# Tuning a minibinder along the edge of a beta sheet

The starting design was a 68-residue minibinder aimed at a lysidine-tRNA(Ile) synthetase C-terminal domain-containing protein from Pedobacter sp. All structures and outcomes described here were computed, and none was measured in the lab.

Target sequence: MINRDYLVIVDKNNDGISNQFIHPSTKSVFFGKDEFALSFSTEIKFEANQNKAFVNADKLIFPLILRNWQNGDKFIPLGMRQPKKVSDFFIDEKVPLHLKASTAILINGNGDIIWIAGMRQDNRYKLTTATKKVAIFELKKK

Starting binder: MNKTKISVKDFIFMLRNSKDGDFIDYDSYDIILESDSPEVIAELQKALSKFKLVLEREGGKLYIRKKR

Predicted complex (target, then binder):
Amino acid sequence: MINRDYLVIVDKNNDGISNQFIHPSTKSVFFGKDEFALSFSTEIKFEANQNKAFVNADKLIFPLILRNWQNGDKFIPLGMRQPKKVSDFFIDEKVPLHLKASTAILINGNGDIIWIAGMRQDNRYKLTTATKKVAIFELKKK
Amino acid sequence: MNKTKISVKDFIFMLRNSKDGDFIDYDSYDIILESDSPEVIAELQKALSKFKLVLEREGGKLYIRKKR
């Protein structure tokens, strides 16, 4: 009944950030001032970089959604087995308050969080020995 | 031009799990209902009543705002 009806949230000070959709052909999108790039690789490797996520592309359901985090959002941080509220994650990681407001969340087509952009990947989307294709997301802060 | 959407269902969930509805800064953001369904309006008004929030019609749009 009401799960298909929406509220639109608009920043009164001209700083509203709208959801972005990511398709397989997307090279990059802007979310506010930040640029998010997408590429694919069949080489199964990663690098340590908080601004990149190396994601099991075999699990992606397009279109993906890039949006602001919301109260009640949960994910399973990389290396953990249990869900954690994103709000609690921000507290535990001591994220400054104003950065919380600008934090982008990458969402799979099934509603799962894939990545707290610039911070932590969801454990369900990590690379494994069974991974055939890697999706590489890069946050390019401006 | 940059706008965020949240479902009415998700908004009500967040409201009920918040302290005083403080997960959005109502002074910095307009929150506009994209529905004319009487059932959605009634459900939303019921949820808002517990948090000193109201639906206000302005310029043909329905806004969630702090009750003054």

The binder gripped the target's Y6–V10 strand from both sides. On its first strand, T4 and I6 made backbone hydrogen bonds to target I9 and L7. On its second, D30, I32 and E34 did the same with target V10, V8 and Y6. Binder I6, F11, I31, L33 and I64 surrounded the side chain of target L7.

Each candidate added mutations to the current lead, initially this design, and was compared with it.

## 1. M14K/I32V/E34L

M14K/I32V/E34L scored about level with the start and was not kept. Neither side chain at binder position 14 touched the target steadily. V32 and L34 preserved the strand pairing, and L34 added packing on target Y6 as the pose shifted.

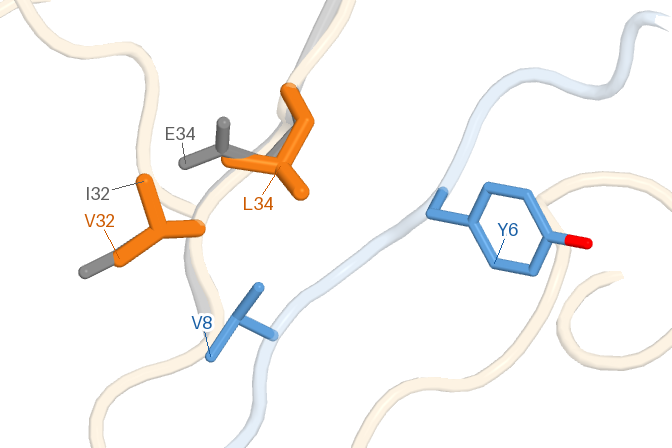
E34L and I32V near target Y6 and V8, with old side chains gray, new ones orange and target residues blue. The close-ups each come from a single predicted structure, whose polar contacts are dashed; the text counts only contacts that most of the models share.

## 2. F11P/L33V/E34Q

F11P/L33V/E34Q ranked lower, and no reliable pose emerged. Binder F11 and L33 had both rested on target L7. Shrinking them, with a proline entering the first helix, may have undermined that pocket.

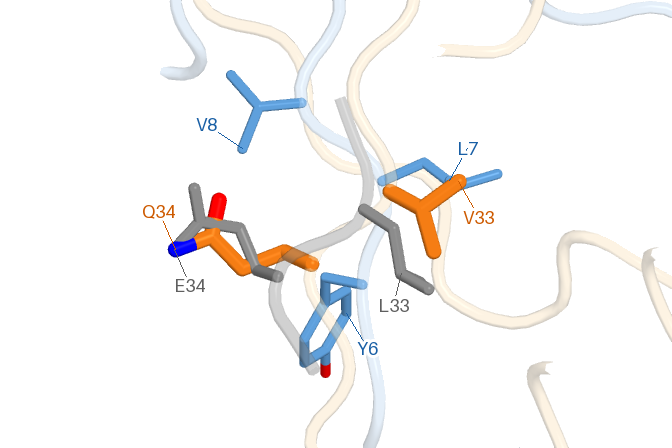
E34Q and L33V laid onto the earlier pose, beside target Y6, L7 and V8.

## 3. Y29V/E34K

Y29V/E34K scored far above the start and became the current lead. Binder V29 kept the tyrosine's packing on target I9 and V10 but no longer touched D11. K34 retained the backbone bond to target Y6 and lay against both Y6 and V8. Elsewhere, binder M14 reached target F21, and binder D22 gained a backbone hydrogen bond with target R67.

Valine suits strands, and lysine's long stem can cover nonpolar groups. Either might have helped the binder settle, but they were not tested separately.

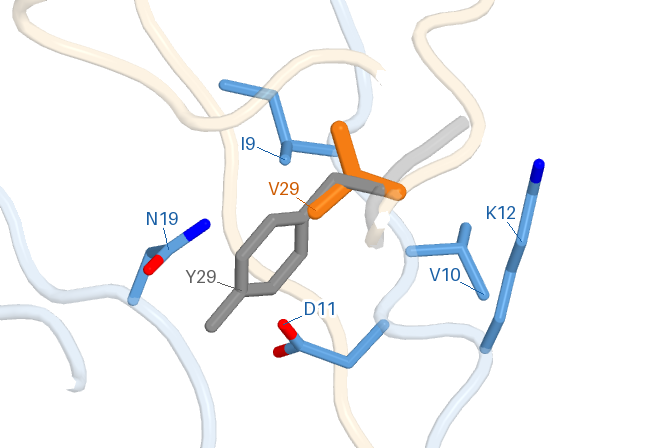
Y29V near target I9, V10 and D11, with the old binder laid onto the new pose.

## 4. K3D/D10E/D30F

With K3D/D10E/D30F, the modelled interaction got much weaker. Binder position 3 left target V8 and V10 for backbone bonds with Q20 and F21. E10 added a hydrogen bond to target H23, F30 kept its predecessor's contacts, and binder D22 lost target R67 and Q70. A short, charged aspartate was plausibly a poor cover for the valines.

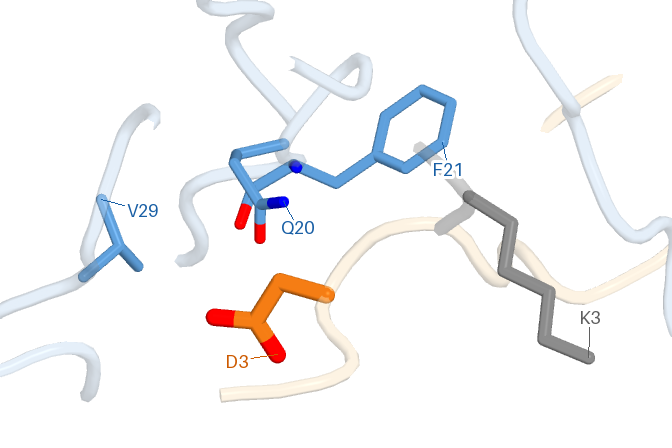
K3D near target Q20 and F21, with the old binder laid onto the new pose.

## 5. S28L/L33F

The predicted effect of S28L/L33F was strongly negative. Binder L28 kept the backbone bond to target K12, while F33 touched target D5 as well as L7. Packing on target N3, N19 and N110 disappeared, perhaps because the larger ring nudged the binder out of place.

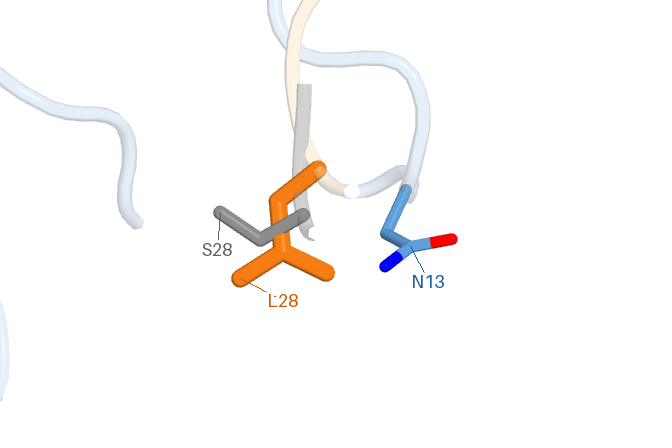
S28L beside target N13.

## 6. F23Y/L33Y

F23Y/L33Y ranked far lower, with no dependable pose. Binder F23 had made a backbone hydrogen bond with target R67, and L33 had packed on target L7. Tyrosine at 33 would bring bulk and a hydroxyl into a greasy cluster, a possible cause of the drop.

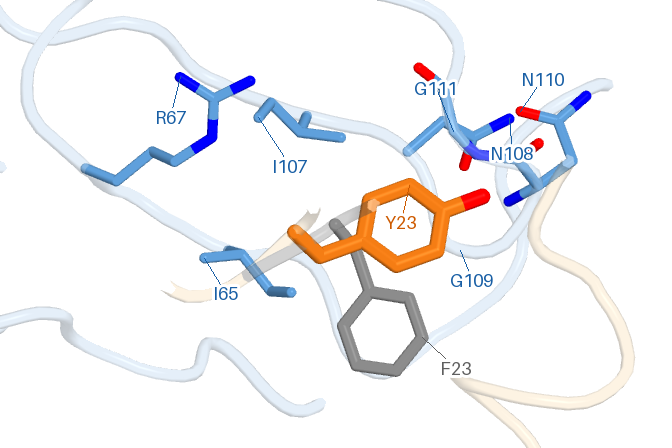
F23Y among target I65, R67 and I107–G111.

## 7. M14F/D27R/L33W

M14F/D27R/L33W was far inferior by the score, and its placement was uncertain. Large rings replaced binder M14, which had lain on target F21 and P63, and L33, next to target L7. Crowding seemed plausible, though changing D27, which had bonded to target K12, could also have mattered.

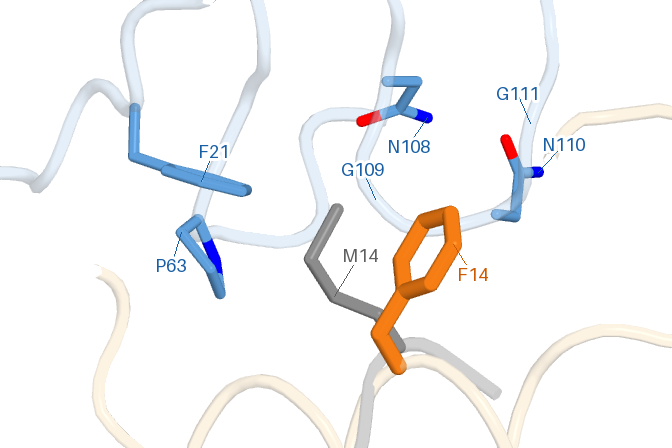
M14F laid onto the earlier pose, near target F21, P63 and N108–G111.

## 8. K3L/N17G

K3L/N17G scored well below the current lead. Binder L3 still covered target V8 and V10, but G17 gave up the asparagine's contact with target N110. The pose moved, and binder I6 lost target F21. Glycine tends to loosen helices, making it the likelier culprit.

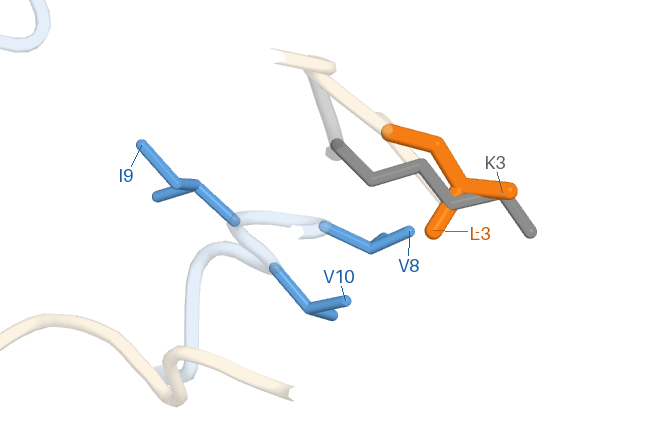
K3L by target V8, I9 and V10, with the old binder laid onto the new pose.

## 9. N17V/V29M/K34I

N17V/V29M/K34I weakened the modelled interaction sharply. Binder V17 lost target N110 and only grazed F62. M29 traded target V10 for D11, which the starting tyrosine had also touched, and I34 lost target V8. The first helix let go of contacts with target I61 and P63, so the damage may have been shared.

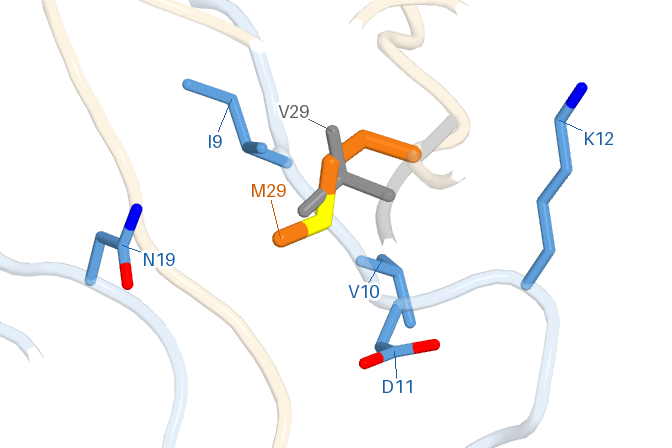
V29M alongside target I9–K12 and N19.

## 10. N2E/T4Y/K34F

For N2E/T4Y/K34F, the predicted effect was heavily negative. Binder E2 lost the backbone bond to target D11, possibly through repulsion between the acids. Y4 kept its strand pairing, but its side chain left target I9 and F21 for S18–Q20. F34 made the same contacts as the lysine.

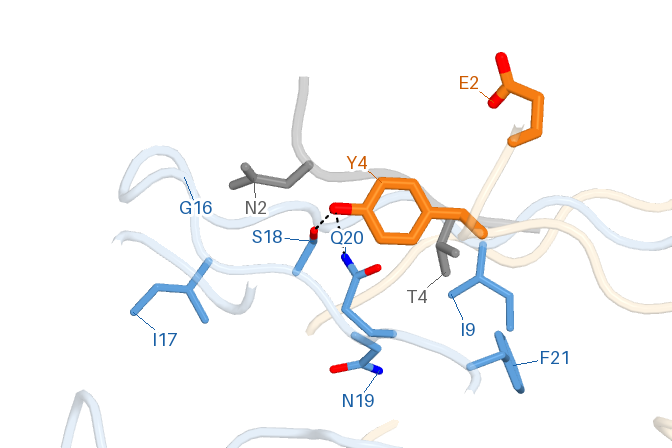
T4Y and N2E near target I9 and G16–F21.

## 11. K19E/D25S

K19E/D25S ranked much lower. Binder K19 had only brushed target N110, and E19 found no lasting partner. S25 gave up the aspartate's packing on target Q70, while binder M14 and D22 lost target F21 and R67. These loop residues may have helped position their neighbors.

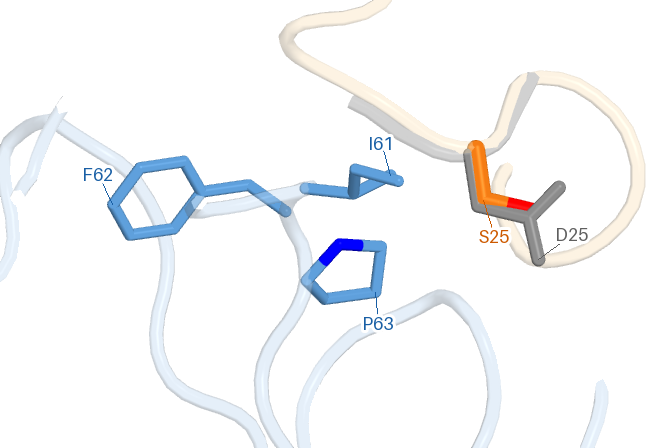
D25S near target I61, F62 and P63, with the old binder laid onto the new pose.

## 12. K3I/V8I/I24F

K3I/V8I/I24F was superior by the score and took over as the current lead. Binder I3 packed on target V10 but no longer V8, and I8 added target L7 to its contacts with D5 and Y6. Where I24 had touched target I65, F24 lay against I9, N19 and F21. Binder M14 picked up target I65 and N17 reached target I61, although D22 lost its bonds to the target.

Fuller coverage of nonpolar surface probably helped, but no single mutation could be credited.

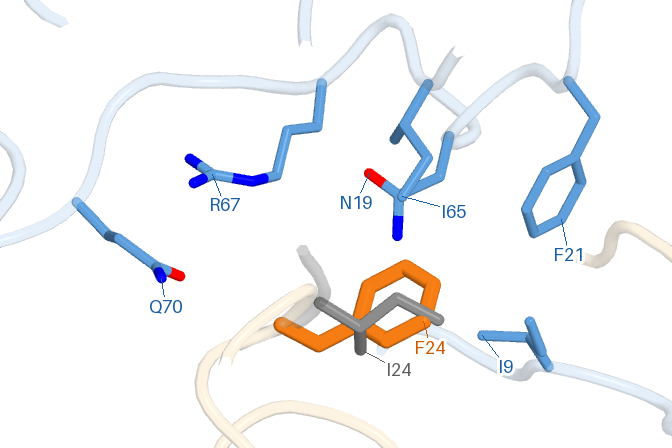
I24F with target I9, N19, F21 and I65.

## 13. N2Y/D10I/K34T

N2Y/D10I/K34T scored below the new lead. Binder N2 had hydrogen-bonded to the backbone of target N13, G16 and I17, and tyrosine lost those bonds. I10 stayed on target P63. T34 bonded to the backbone of target R4 and Y6 but stopped packing on Y6 and V8. Both the missing amide and the shorter side chain at 34 could have contributed.

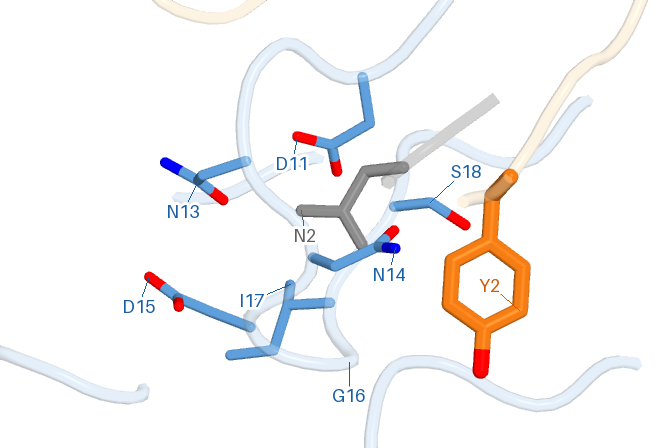
N2Y against target D11 and N13–S18.

## 14. T4S/I6L

T4S/I6L left the ranking essentially unchanged, so the lead stayed. Both binder positions kept their strand pairing. S4 shed the threonine's packing on target I9, N19 and F21, and L6 kept target F21 but stopped packing on L7. The contacts did not explain why this cost so little.

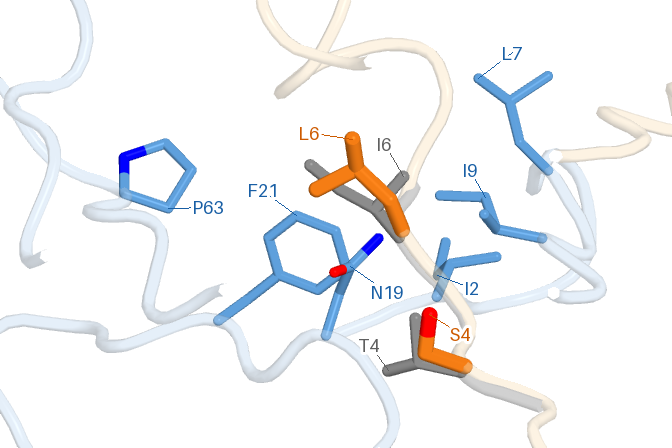
I6L and T4S around target L7, I9, N19 and F21.

## 15. M1G/K5Y

The predicted effect of M1G/K5Y was roughly neutral, and it was not carried forward. Binder position 1 hardly met the target in either form. Y5 still lay on target Y6 and exchanged I2 for V8, apparently an even trade.

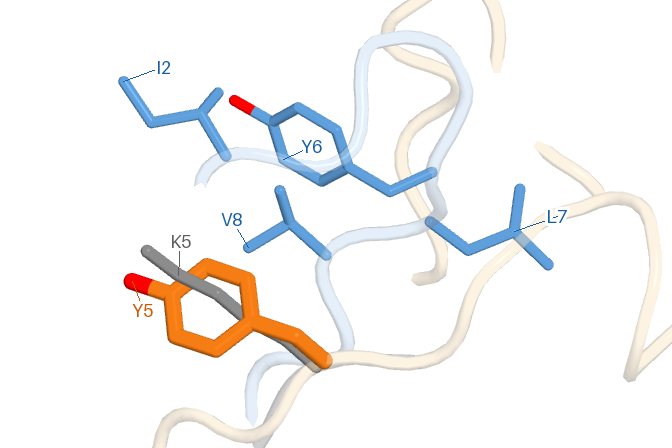
K5Y near target I2, Y6, L7 and V8.

## 16. T4S/S7P/V29Q

T4S/S7P/V29Q was inferior by the score. Binder S4 again lost packing on target I9 and F21. P7 settled on target N3, and Q29 added hydrogen bonds to target D11 and N19, while binder I3 and M14 lost target V10 and F21. Since T4S had been tolerated in candidate 14, suspicion fell on the strand proline or the longer, polar residue at 29.

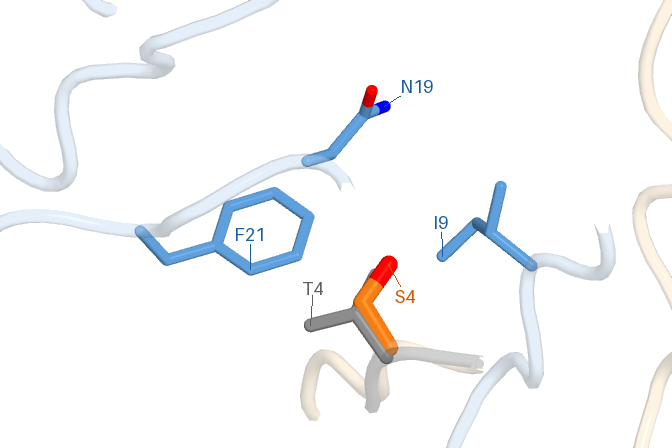
T4S beside target I9, N19 and F21.

## 17. I6S/I8S/D10P

I6S/I8S/D10P ranked far lower and gave no trustworthy pose. Both binder isoleucines had packed on target L7, and D10 on target P63. Serines would strip away nonpolar cover, and proline could distort the first helix.

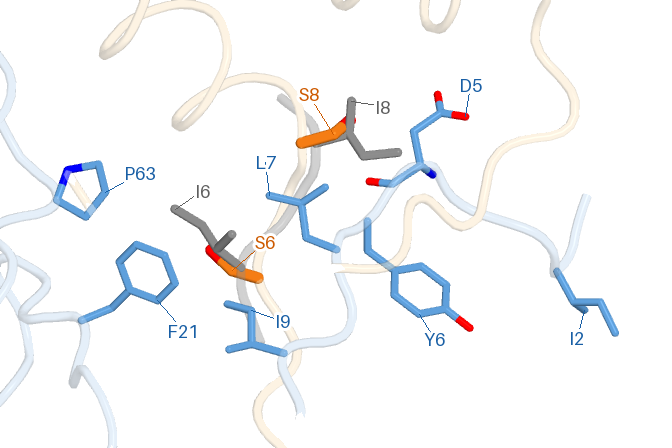
I6S and I8S near target D5, Y6, L7 and F21.

## 18. M14L/F24V/S28Y

Under M14L/F24V/S28Y, the modelled interaction became much weaker. Binder L14 kept the methionine's partners and added target G109, and Y28 retained its backbone bond to target K12. V24, however, lost target I9 and F21 and scarcely reached N19. Removing that ring seemed the likeliest cause, though binder N2 and I8 also lost hydrogen bonds.

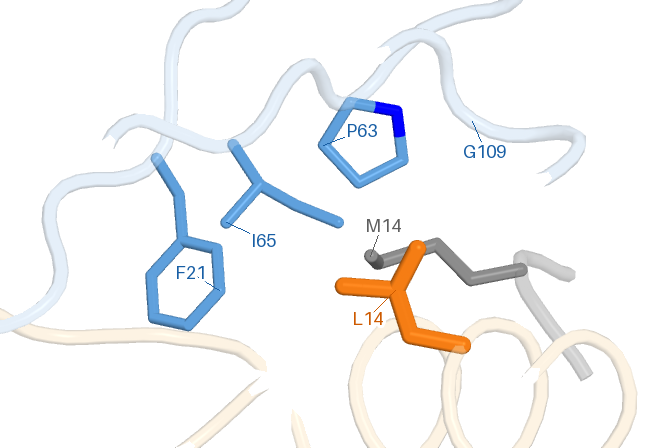
M14L among target F21, P63, I65 and G109.

## 19. N2Y/D10W/M14Q

N2Y/D10W/M14Q scored far below the current lead. Binder Y2 again lost the asparagine's bonds to the target loop, while W10 remained on target P63. Q14 left target F21, P63 and I65, and binder F13 and N17 came off target I61. A polar amide was probably ill suited to this nonpolar patch.

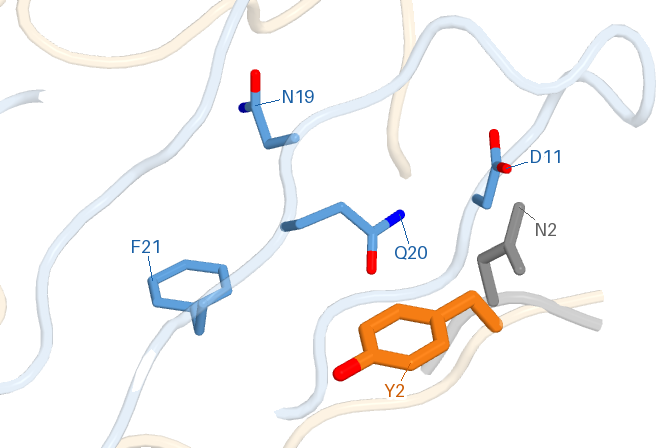
N2Y near target D11 and N19–F21, with the old binder laid onto the new pose.

## The final design

Candidate 12 was the best overall, carrying K3I/V8I/I24F/Y29V/E34K relative to the start. It ranked far higher than the starting design, and its interface was predicted with confidence.

Final binder: MNITKISIKDFIFMLRNSKDGDFFDYDSVDIILKSDSPEVIAELQKALSKFKLVLEREGGKLYIRKKR

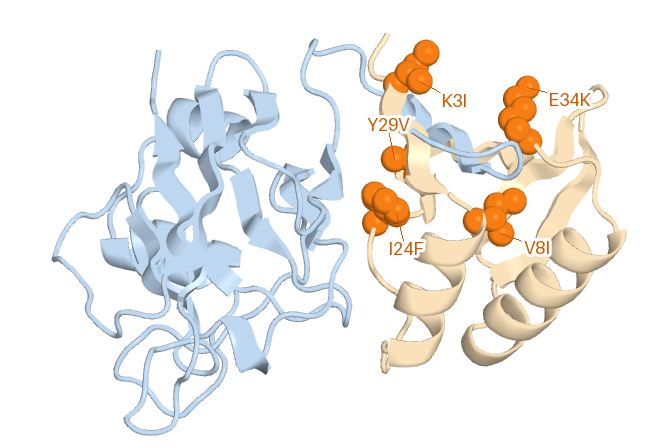
The final complex, with the target pale blue, the binder pale orange and side chains that differ from the start as orange spheres.

## What this target wants

The predictions favored a binder that paired with both edges of the target's Y6–V10 strand, through binder positions 4 and 6 on one side and 30, 32 and 34 on the other. Around target L7, they favored nonpolar side chains at binder 6, 8, 11, 31, 33 and 64. Every candidate that replaced L33, whether with valine or an aromatic, ranked lower, although each carried other mutations too.

Beyond that core, the preferred binder had isoleucine at 3 on target V10, compact valine at 29 on target I9, and phenylalanine at 24 across target I9, N19 and F21. Flexible M14 covered target F21, P63 and I65, and the long K34 lay over target Y6 and V8. Small polar residues had a place as well, with binder N2 bonding to the target's N13–I17 loop and N17 meeting target I61 and N110. Binder positions 1 and 5 appeared forgiving.

With the caveat that mutations always came in groups, the predictions argued against proline or glycine in the first helix, bulky rings at binder 2, 4 or 33, polar replacements in the nonpolar contacts at 6, 8 and 14, and replacing D10. Extra hydrogen bonds often failed to help when packing was lost alongside them.